# Design review: a helical minibinder against a sigma-24 subunit

The target is RNA polymerase subunit sigma-24 from Cytophagaceae; the sequence shown may be only one domain of it. Sigma factors guide RNA polymerase to the promoters where transcription begins.

Target sequence: MARLTSRNAHDDLLLWTQFLEGSVTAWGTLLDAHYHILFNYGLRFGIDRERSHDCVHDLFLDLWDGRQRLNATLDNVSFYLLRAFRNKLIREKQHERTHQELNEITTEHLQETPAEDWLISEETIRYNGLRLKGLLTTLPARQQEAIYLKFYANLSNKQVAELMHLQQQSVANLLHTALQRLRSLWGISSGLALWAIALRWWLS

The binder is an 80-residue minibinder of three helices joined by short loops.

Starting design: GKSLEEQMAETIDLMLKFGRHPEVREIVKEDLRESADEIEDILEEEDPDPKELEKAVRKGQKKFNKHLPEMIKVMKKLNQ

Here is the predicted structure of the unmutated complex.
Amino acid sequence: MARLTSRNAHDDLLLWTQFLEGSVTAWGTLLDAHYHILFNYGLRFGIDRERSHDCVHDLFLDLWDGRQRLNATLDNVSFYLLRAFRNKLIREKQHERTHQELNEITTEHLQETPAEDWLISEETIRYNGLRLKGLLTTLPARQQEAIYLKFYANLSNKQVAELMHLQQQSVANLLHTALQRLRSLWGISSGLALWAIALRWWLS
Amino acid sequence: GKSLEEQMAETIDLMLKFGRHPEVREIVKEDLRESADEIEDILEEEDPDPKELEKAVRKGQKKFNKHLPEMIKVMKKLNQ
């Protein structure tokens, strides 16, 4: 039953191959399949809703424009997309810092992401039934990013380390600190949800 | 004894510390996969019941505790 409703690496590789061969349908299907993971990652990275949306679409436009130069053999399409997306987020964040230094513009829009948090929580509730709204927003940005990549994107510590330019031991420490912080703020219901996520991640 | 909350916190810490070593996961693969599948089925419901989830987590926690001594032995060997 889970295979009927979940995307897996095999399905992504088939779509990737078709996309490289020029299929607009496969390209659009890849975008639809990865949009929410990428969009919500942008929010955890610290950019606003509109910029995260634009960055996802810019990524896929760049992929289409450069498809003839892309590697046909990928081990993991989702990891490749997250890596390429993070590079765009870094550039987007650098532009925001430059504007902020010059204009002293308010940072309220950069930190206001309640709608995007609701979107993540709504998807989690619908598919996993977890109530993670509020828990993730209590963490510093780097901890939110690591938790998202590990639990929602289902990446290994090595993959998270590669994405975040950290050592694997640093990722383990970051996740440990994040989970301890979440634990300090949780009741039994929140603890059940976090345990369920951790178990599912660990065994996958 | 330890409360469920304490056991869950310790278990999360151990899962993160153990990592995804095949030698450790193989010890618990069948027992805990059943628990993970049961929990996933509960969470896929439109409005998951917290009491049903708690029962499934308690069951999985007991299975984890049962296998913990062997997992620790394997981890000690891997760290040598």

The site considered here is mostly helical. Its largest part is a greasy, aromatic stretch near the target's C-terminus, including L192, W195, L199 and W202, with W186 nearby. Around it lie the target's N-terminal residues M1, L4 and D12, the pair H36 and I37, the aromatics F151 and Y152, and two positive charges, R131 and R200. Structures and outcomes alike are computed: a structure prediction model's scoring of the interface, not an assay, settles each verdict.

The starting design is the first template. The model does not commit to a way of docking it, so its contacts cannot be stated. Each design below is made from the template current at that point.

1. The first design carries M15Q + L53F. M15 is in the binder's helix 1 and L53 in its helix 3; neither has a contact that can be trusted. One mutation trades a greasy side chain for a polar amide, the other a leucine for a larger aromatic ring. With the template as the baseline, M15Q + L53F is predicted to lower affinity for the target. The new pose is equally uncertain, so the contacts offer no reason, and the pair cannot be separated here. The template stays as it was.

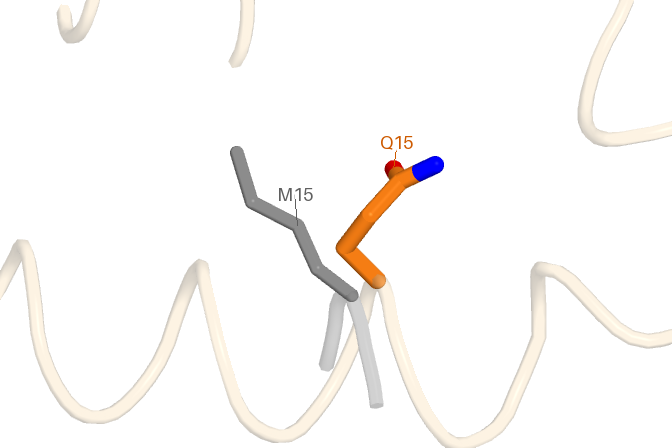
Close-up of M15Q, with the old side chain in gray and the new one in orange; no target residue (blue) is close enough to be drawn. Throughout, dashed lines are the polar contacts of just the one model drawn; the text follows the consensus of the predictions, so the two can differ.

2. M8L + R25G + Q61L touches all three helices of the binder, in that order. M8L swaps one greasy side chain for another, R25G removes a positive charge and adds backbone flexibility, and Q61L turns a polar position greasy. What the old residues touch is unknown. In the presence of M8L + R25G + Q61L, predicted binding to the target appears unaffected. With no dependable pose on either side, it is unclear whether the three are harmless or offset one another. The template is kept.

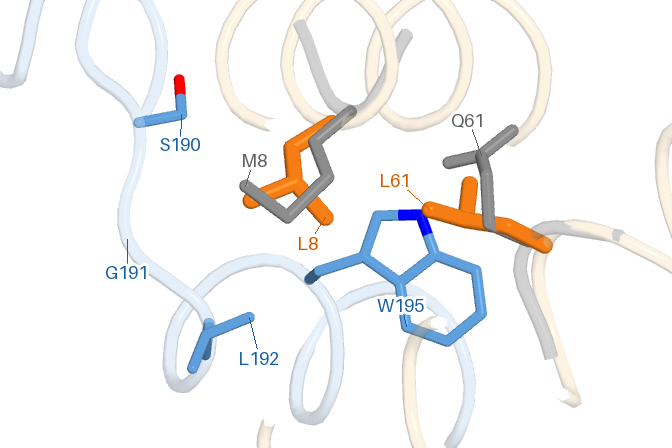
Close-up of M8L and Q61L beside target residues S190, G191, L192 and W195.

3. M15I + R20I + E54Q returns to helix 1 at M15, and adds R20 in the loop after it and E54 in helix 3. M15I keeps a greasy side chain but branches it, while the other two mutations each remove a charge. The old contacts remain unreadable. Under M15I + R20I + E54Q, the interface with the target is predicted to become weaker. Losing two charges at once may contribute, but no contact confirms it. None of the three is carried forward.

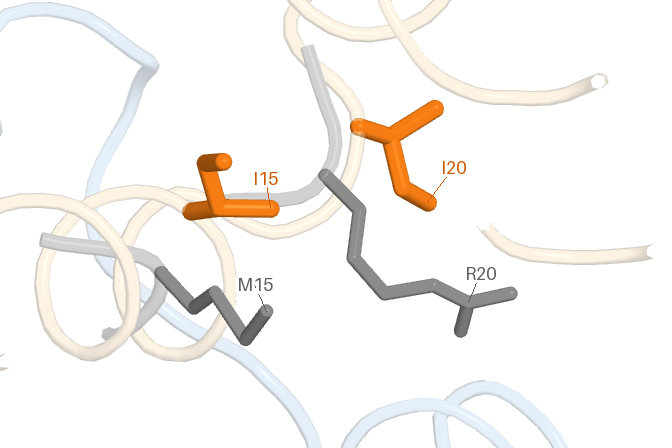
Close-up of M15I and R20I; no target residue is close enough to be drawn.

4. R25F is a single mutation in helix 2 of the binder, replacing a long, positively charged side chain with an aromatic one. R25 has no reliable partner in the template. Against the template, R25F is predicted to leave an unchanged binder. The new ring has no reliable partner either, so the contacts do not say why so large a change in character matters so little. R25 stays.

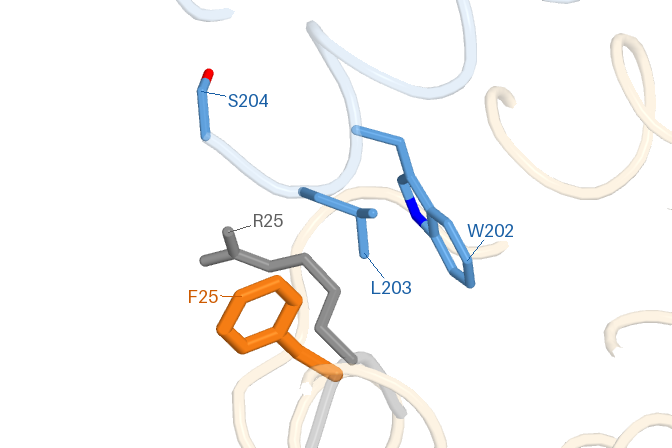
Close-up of R25F beside target residues W202, L203 and S204.

5. R20Y + L32Y places two tyrosines, one in the loop after helix 1 and one in helix 2. The first replaces a positive charge, the second a purely greasy side chain. Neither old residue can be assigned a target contact. With the template as the baseline, R20Y + L32Y is predicted to lower affinity for the target. The pose stays unsettled, and the two effects cannot be told apart. The template is unchanged.

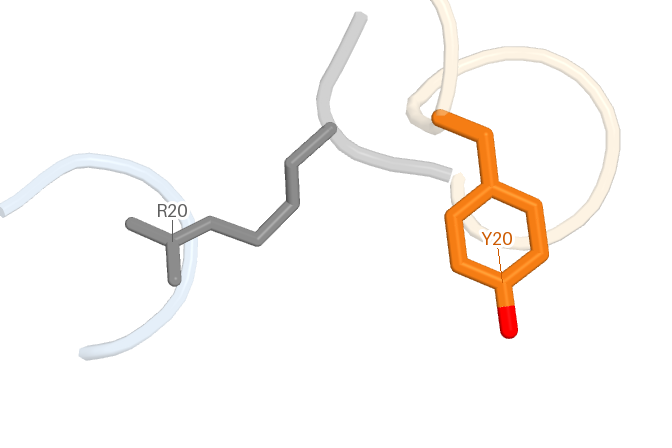
Close-up of R20Y; no target residue is close enough to be drawn.

6. G19V + I39P alters the end of helix 1 and the middle of helix 2. G19 has no side chain to offer the target, and any contact of I39 is unknown. In the presence of G19V + I39P, predicted binding to the target appears diminished. Proline fits poorly inside a helix, so I39P may disturb helix 2 itself, though G19V could share the blame. Both are dropped.

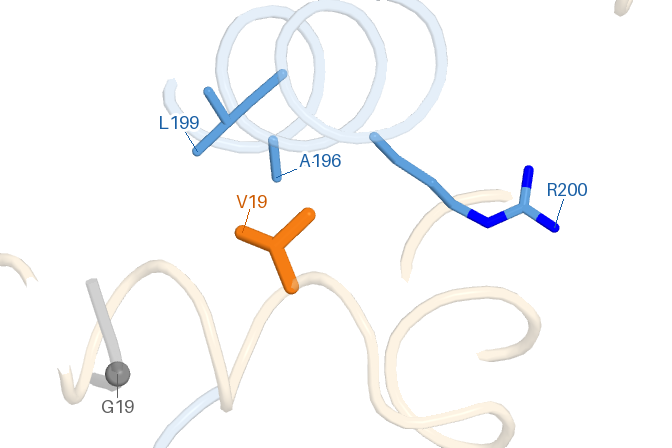
Close-up of G19V beside target residues A196, L199 and R200.

7. L16F enlarges a greasy side chain in helix 1 of the binder, exchanging leucine for an aromatic ring. The template gives no firm contact for L16. Under L16F, the interface with the target is predicted to become neither stronger nor weaker. The position stays hydrophobic, which may be why little changes, but the pose is too uncertain to show it. L16 is retained.

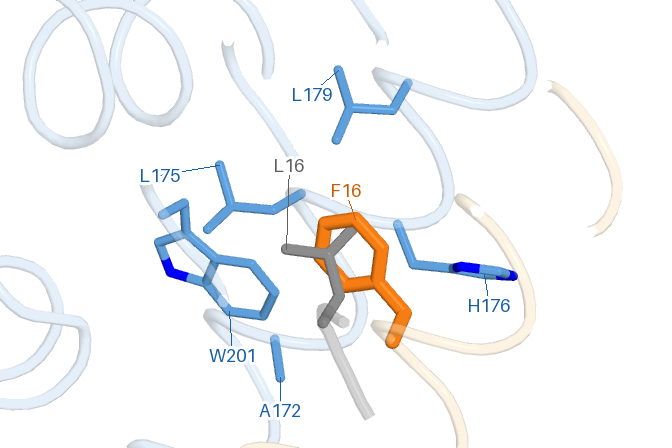
Close-up of L16F beside target residues A172, L175, H176, L179 and W201.

8. L53F, seen earlier beside M15Q, is now made alone. L53 is in helix 3 of the binder, with no trustworthy contact in the template. Against the template, L53F is predicted to leave a poorer binder. This isolates the mutation: it ranks lower without any partner. The larger, rigid ring may be harder to fit than leucine, but no contact demonstrates that. L53 stays.

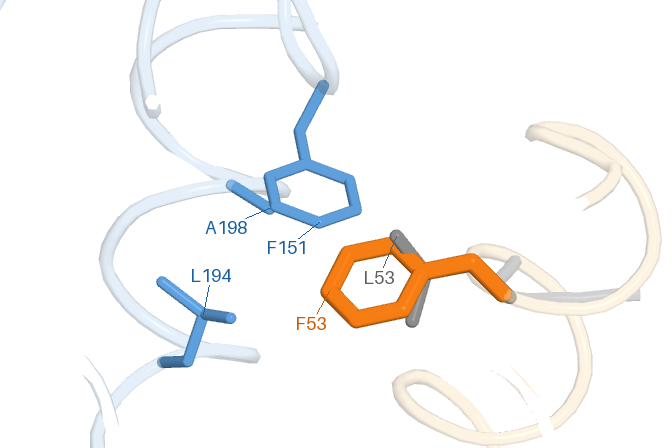
Close-up of L53F beside target residues F151, L194 and A198.

9. E5M, near the start of helix 1, replaces a negative charge with a flexible greasy side chain. What E5 meets on the target is not known at this stage. With the template as the baseline, E5M is predicted to keep affinity for the target where it was. M5 gains no dependable contact, so the result says little about what the position needs. The template keeps E5.

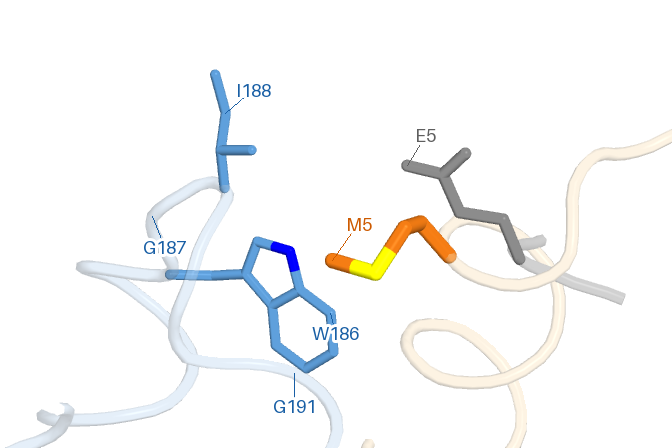
Close-up of E5M beside target residues W186, G187, I188 and G191.

10. E5L + R20Y + R25L removes three charged side chains, from helix 1, the following loop and helix 2. None has a contact that can be relied on. In the presence of E5L + R20Y + R25L, predicted binding to the target appears diminished. The set makes the binder greasier without producing a settled pose. R20Y has now ranked lower in two different combinations, yet never alone. All three are left out.

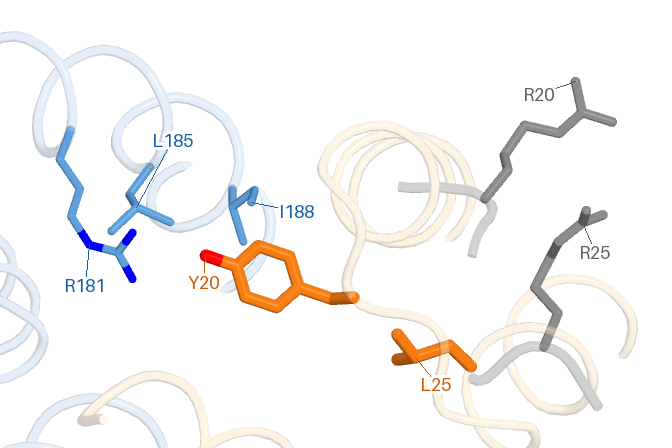
Close-up of R20Y and R25L beside target residues R181, L185 and I188.

11. G19R + E40D puts a long, positively charged side chain at the end of helix 1 and shortens an acid in helix 2. G19 has no side chain, and E40 has no contact that can be trusted. Under G19R + E40D, the interface with the target is predicted to become much stronger. R19 now lies against H36 and W202, and its side chain hydrogen-bonds to the backbone of W202 and S204. D40 forms a salt bridge with the target's R200. Both contacts make chemical sense, but the mutations came together, so the credit is shared. Both carry forward in the new template.

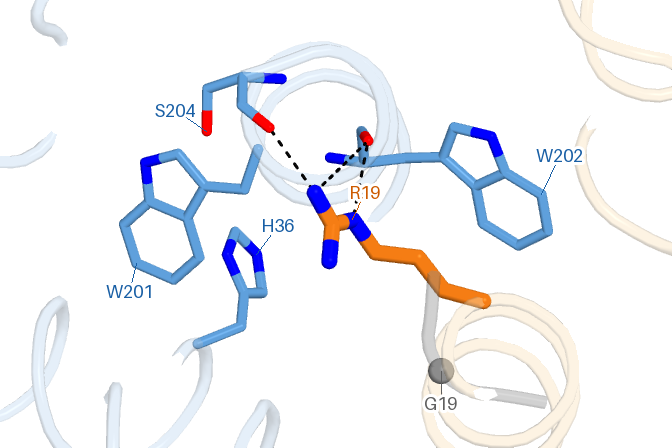
Close-up of G19R beside target residues H36, W201, W202 and S204.

12. T11Q + R33K + Q61A is added to that template. T11, in helix 1, only grazes the target's W195; R33, in helix 2, rests on L203; Q61, in helix 3, rests on W195. Against the template, T11Q + R33K + Q61A is predicted to leave a better binder. Q11 both lies against W195 and hydrogen-bonds to it, A61 keeps its contact there, and K33 holds L203 only loosely. Elsewhere, E5 gains hydrogen bonds to S189 and to the backbone of G191, while contacts with F151 and Y152 are lost. The longer, polar Q11 may help, but no single mutation is isolated. All three join the template.

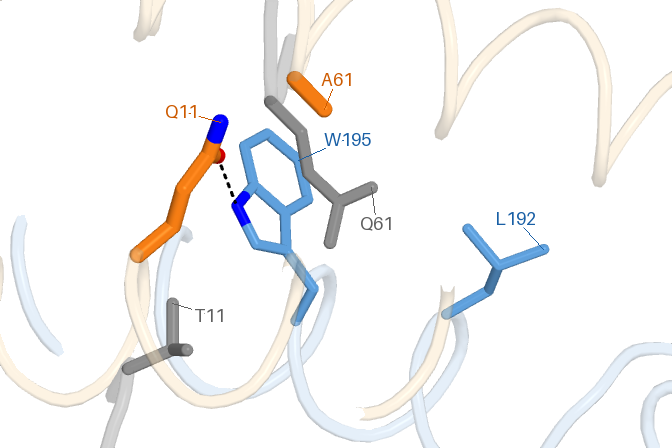
Close-up of T11Q and Q61A beside target residues L192 and W195.

13. D47N is in the loop between helices 2 and 3 of the binder, where D47 has no lasting contact with the target. The mutation removes a negative charge and keeps a similar size. With the template as the baseline, D47N is predicted to raise affinity for the target. N47 touches nothing steadily either, and two hydrogen bonds elsewhere disappear: one from R19 to the backbone of Y152, the other from the backbone of N79 to R7. The contacts therefore do not explain the gain. D47N carries forward.

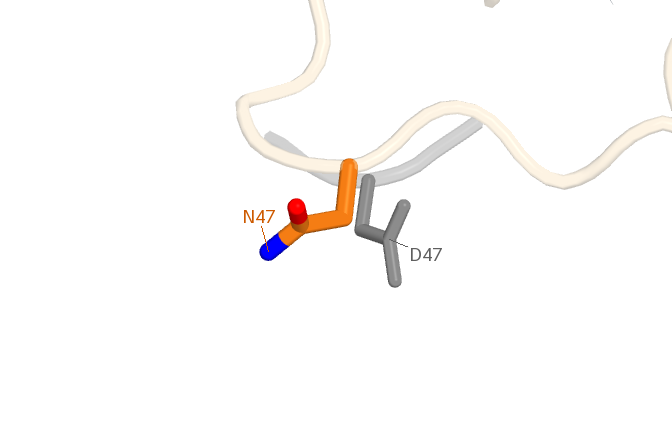
Close-up of D47N; no target residue is close enough to be drawn.

14. R19G + H21T + L53V changes the end of helix 1, the next loop and helix 3. R19 lies against I37 and Y152, H21 has no steady partner, and L53 rests on W186 and I188. In the presence of R19G + H21T + L53V, predicted binding to the target appears greatly diminished. G19 merely brushes H36 and W202, and V53 keeps I188 but loses W186. Smaller side chains covering less of the target are a likely reason, though the shares of R19G and L53V are unknown. The template stands.

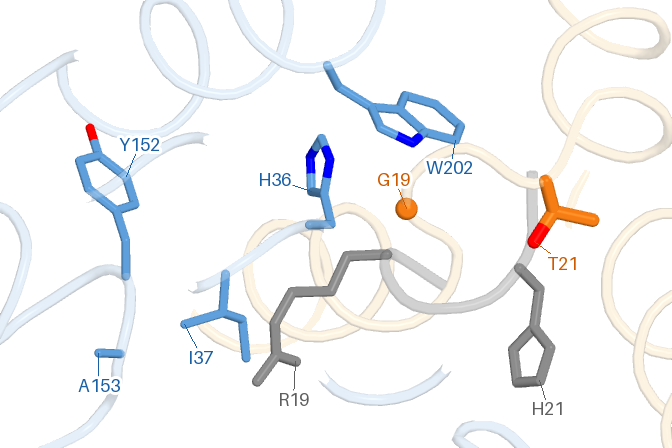
Close-up of R19G and H21T beside target residues H36, I37, Y152, A153 and W202.

15. A61I puts a bulky, branched side chain in helix 3, where the small A61 sits against W195. Under A61I, the interface with the target is predicted to become far weaker. I61 still meets W195, but the whole pose shifts: L4 leaves L192 and E5 loses its bonds to S189 and G191, while D13 gains a salt bridge with R183. The extra bulk may be forcing the move. A61 is kept.

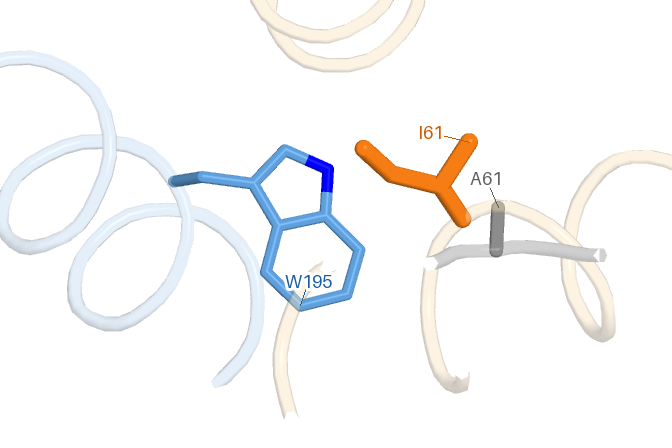
Close-up of A61I beside target residue W195.

16. R20K + D41Y + I72V spans the first loop, helix 2 and helix 3. R20 forms a salt bridge with the target's D12 and covers A33, D41 forms one with R131, and I72 touches M1. Against the template, R20K + D41Y + I72V is predicted to leave a far poorer binder. K20 hardly reaches D12 and A33, Y41 has no steady partner, and E44 also loses its salt bridge with R131; V72 keeps M1. Lost charge pairing is the likely reason, without showing which mutation costs most. None is adopted.

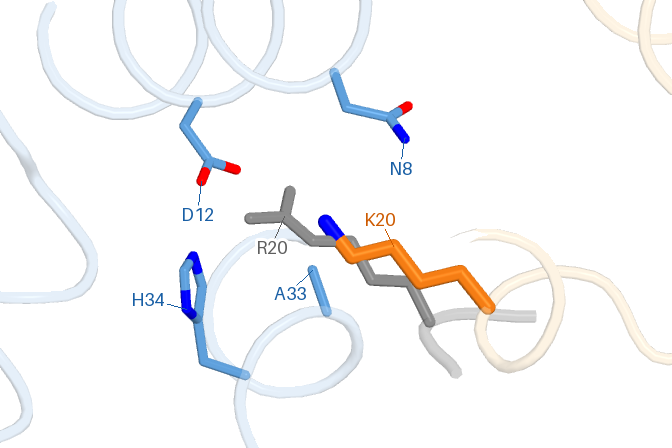
Close-up of R20K beside target residues N8, D12, A33 and H34.

17. R19V + I39W makes R19 short and greasy and I39 large and aromatic. R19 covers I37 and Y152, and I39 sits on A196. With the template as the baseline, R19V + I39W is predicted to lower affinity for the target by a wide margin. V19 turns to W202 and W39 stays on A196, while E5 loses its bonds to S189 and G191. New greasy contacts, such as L32 with L203, do not make up for this. The cause may be either mutation or both. The template is retained.

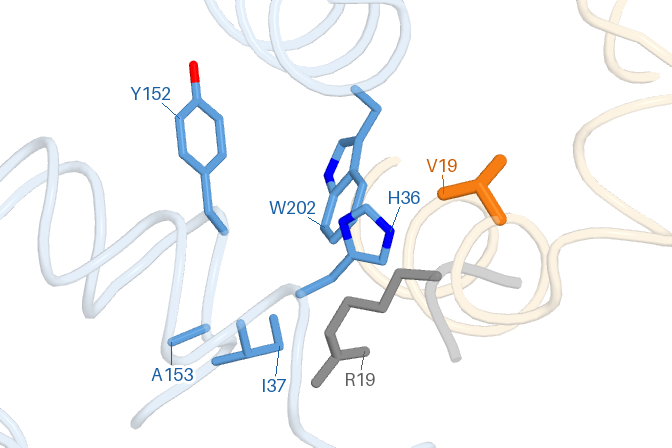
Close-up of R19V beside target residues H36, I37, Y152, A153 and W202.

The best design overall is therefore the one completed by D47N, carrying G19R, E40D, T11Q, R33K, Q61A and D47N. It is predicted to be far better than the starting design, with a confidently modelled interface.

Final design: GKSLEEQMAEQIDLMLKFRRHPEVREIVKEDLKESADEIDDILEEENPDPKELEKAVRKGAKKFNKHLPEMIKVMKKLNQ

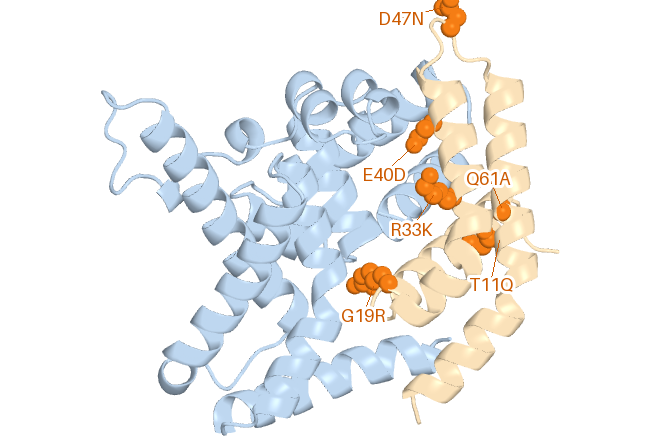
The whole final complex, with the target in pale blue, the binder in pale orange and the side chains that differ from the start as orange spheres.

What the predictions favor is a greasy core edged with well-placed charge. In the binder, M8, I12, M15, V28, V57 and F64 cover the target's L192, W195 and W202 region, and these positions call for hydrophobic side chains. Q11 adds a polar contact to W195. A61 should stay small, since isoleucine alone costs a great deal there. L53 is best left as leucine: phenylalanine alone ranks lower, and valine appears only in a losing group.

At the edges, the target's R131 and R200 want acids, supplied by D37, D40, D41 and E44, while its D12 wants the arginine at R20. Every replacement of R20 ranks lower, though always in company. R19 looks valuable on similar terms, as its gain and its losses all came with other mutations. E5 bonds to S189 and G191 in the final pose, but E5M was neutral before any pose was settled, so its worth remains open.

The things to avoid are added bulk at A61, the loss of charge facing R131 or D12, and, more tentatively, proline within helix 2. D47N is worth keeping as a predicted gain that the contacts leave unexplained.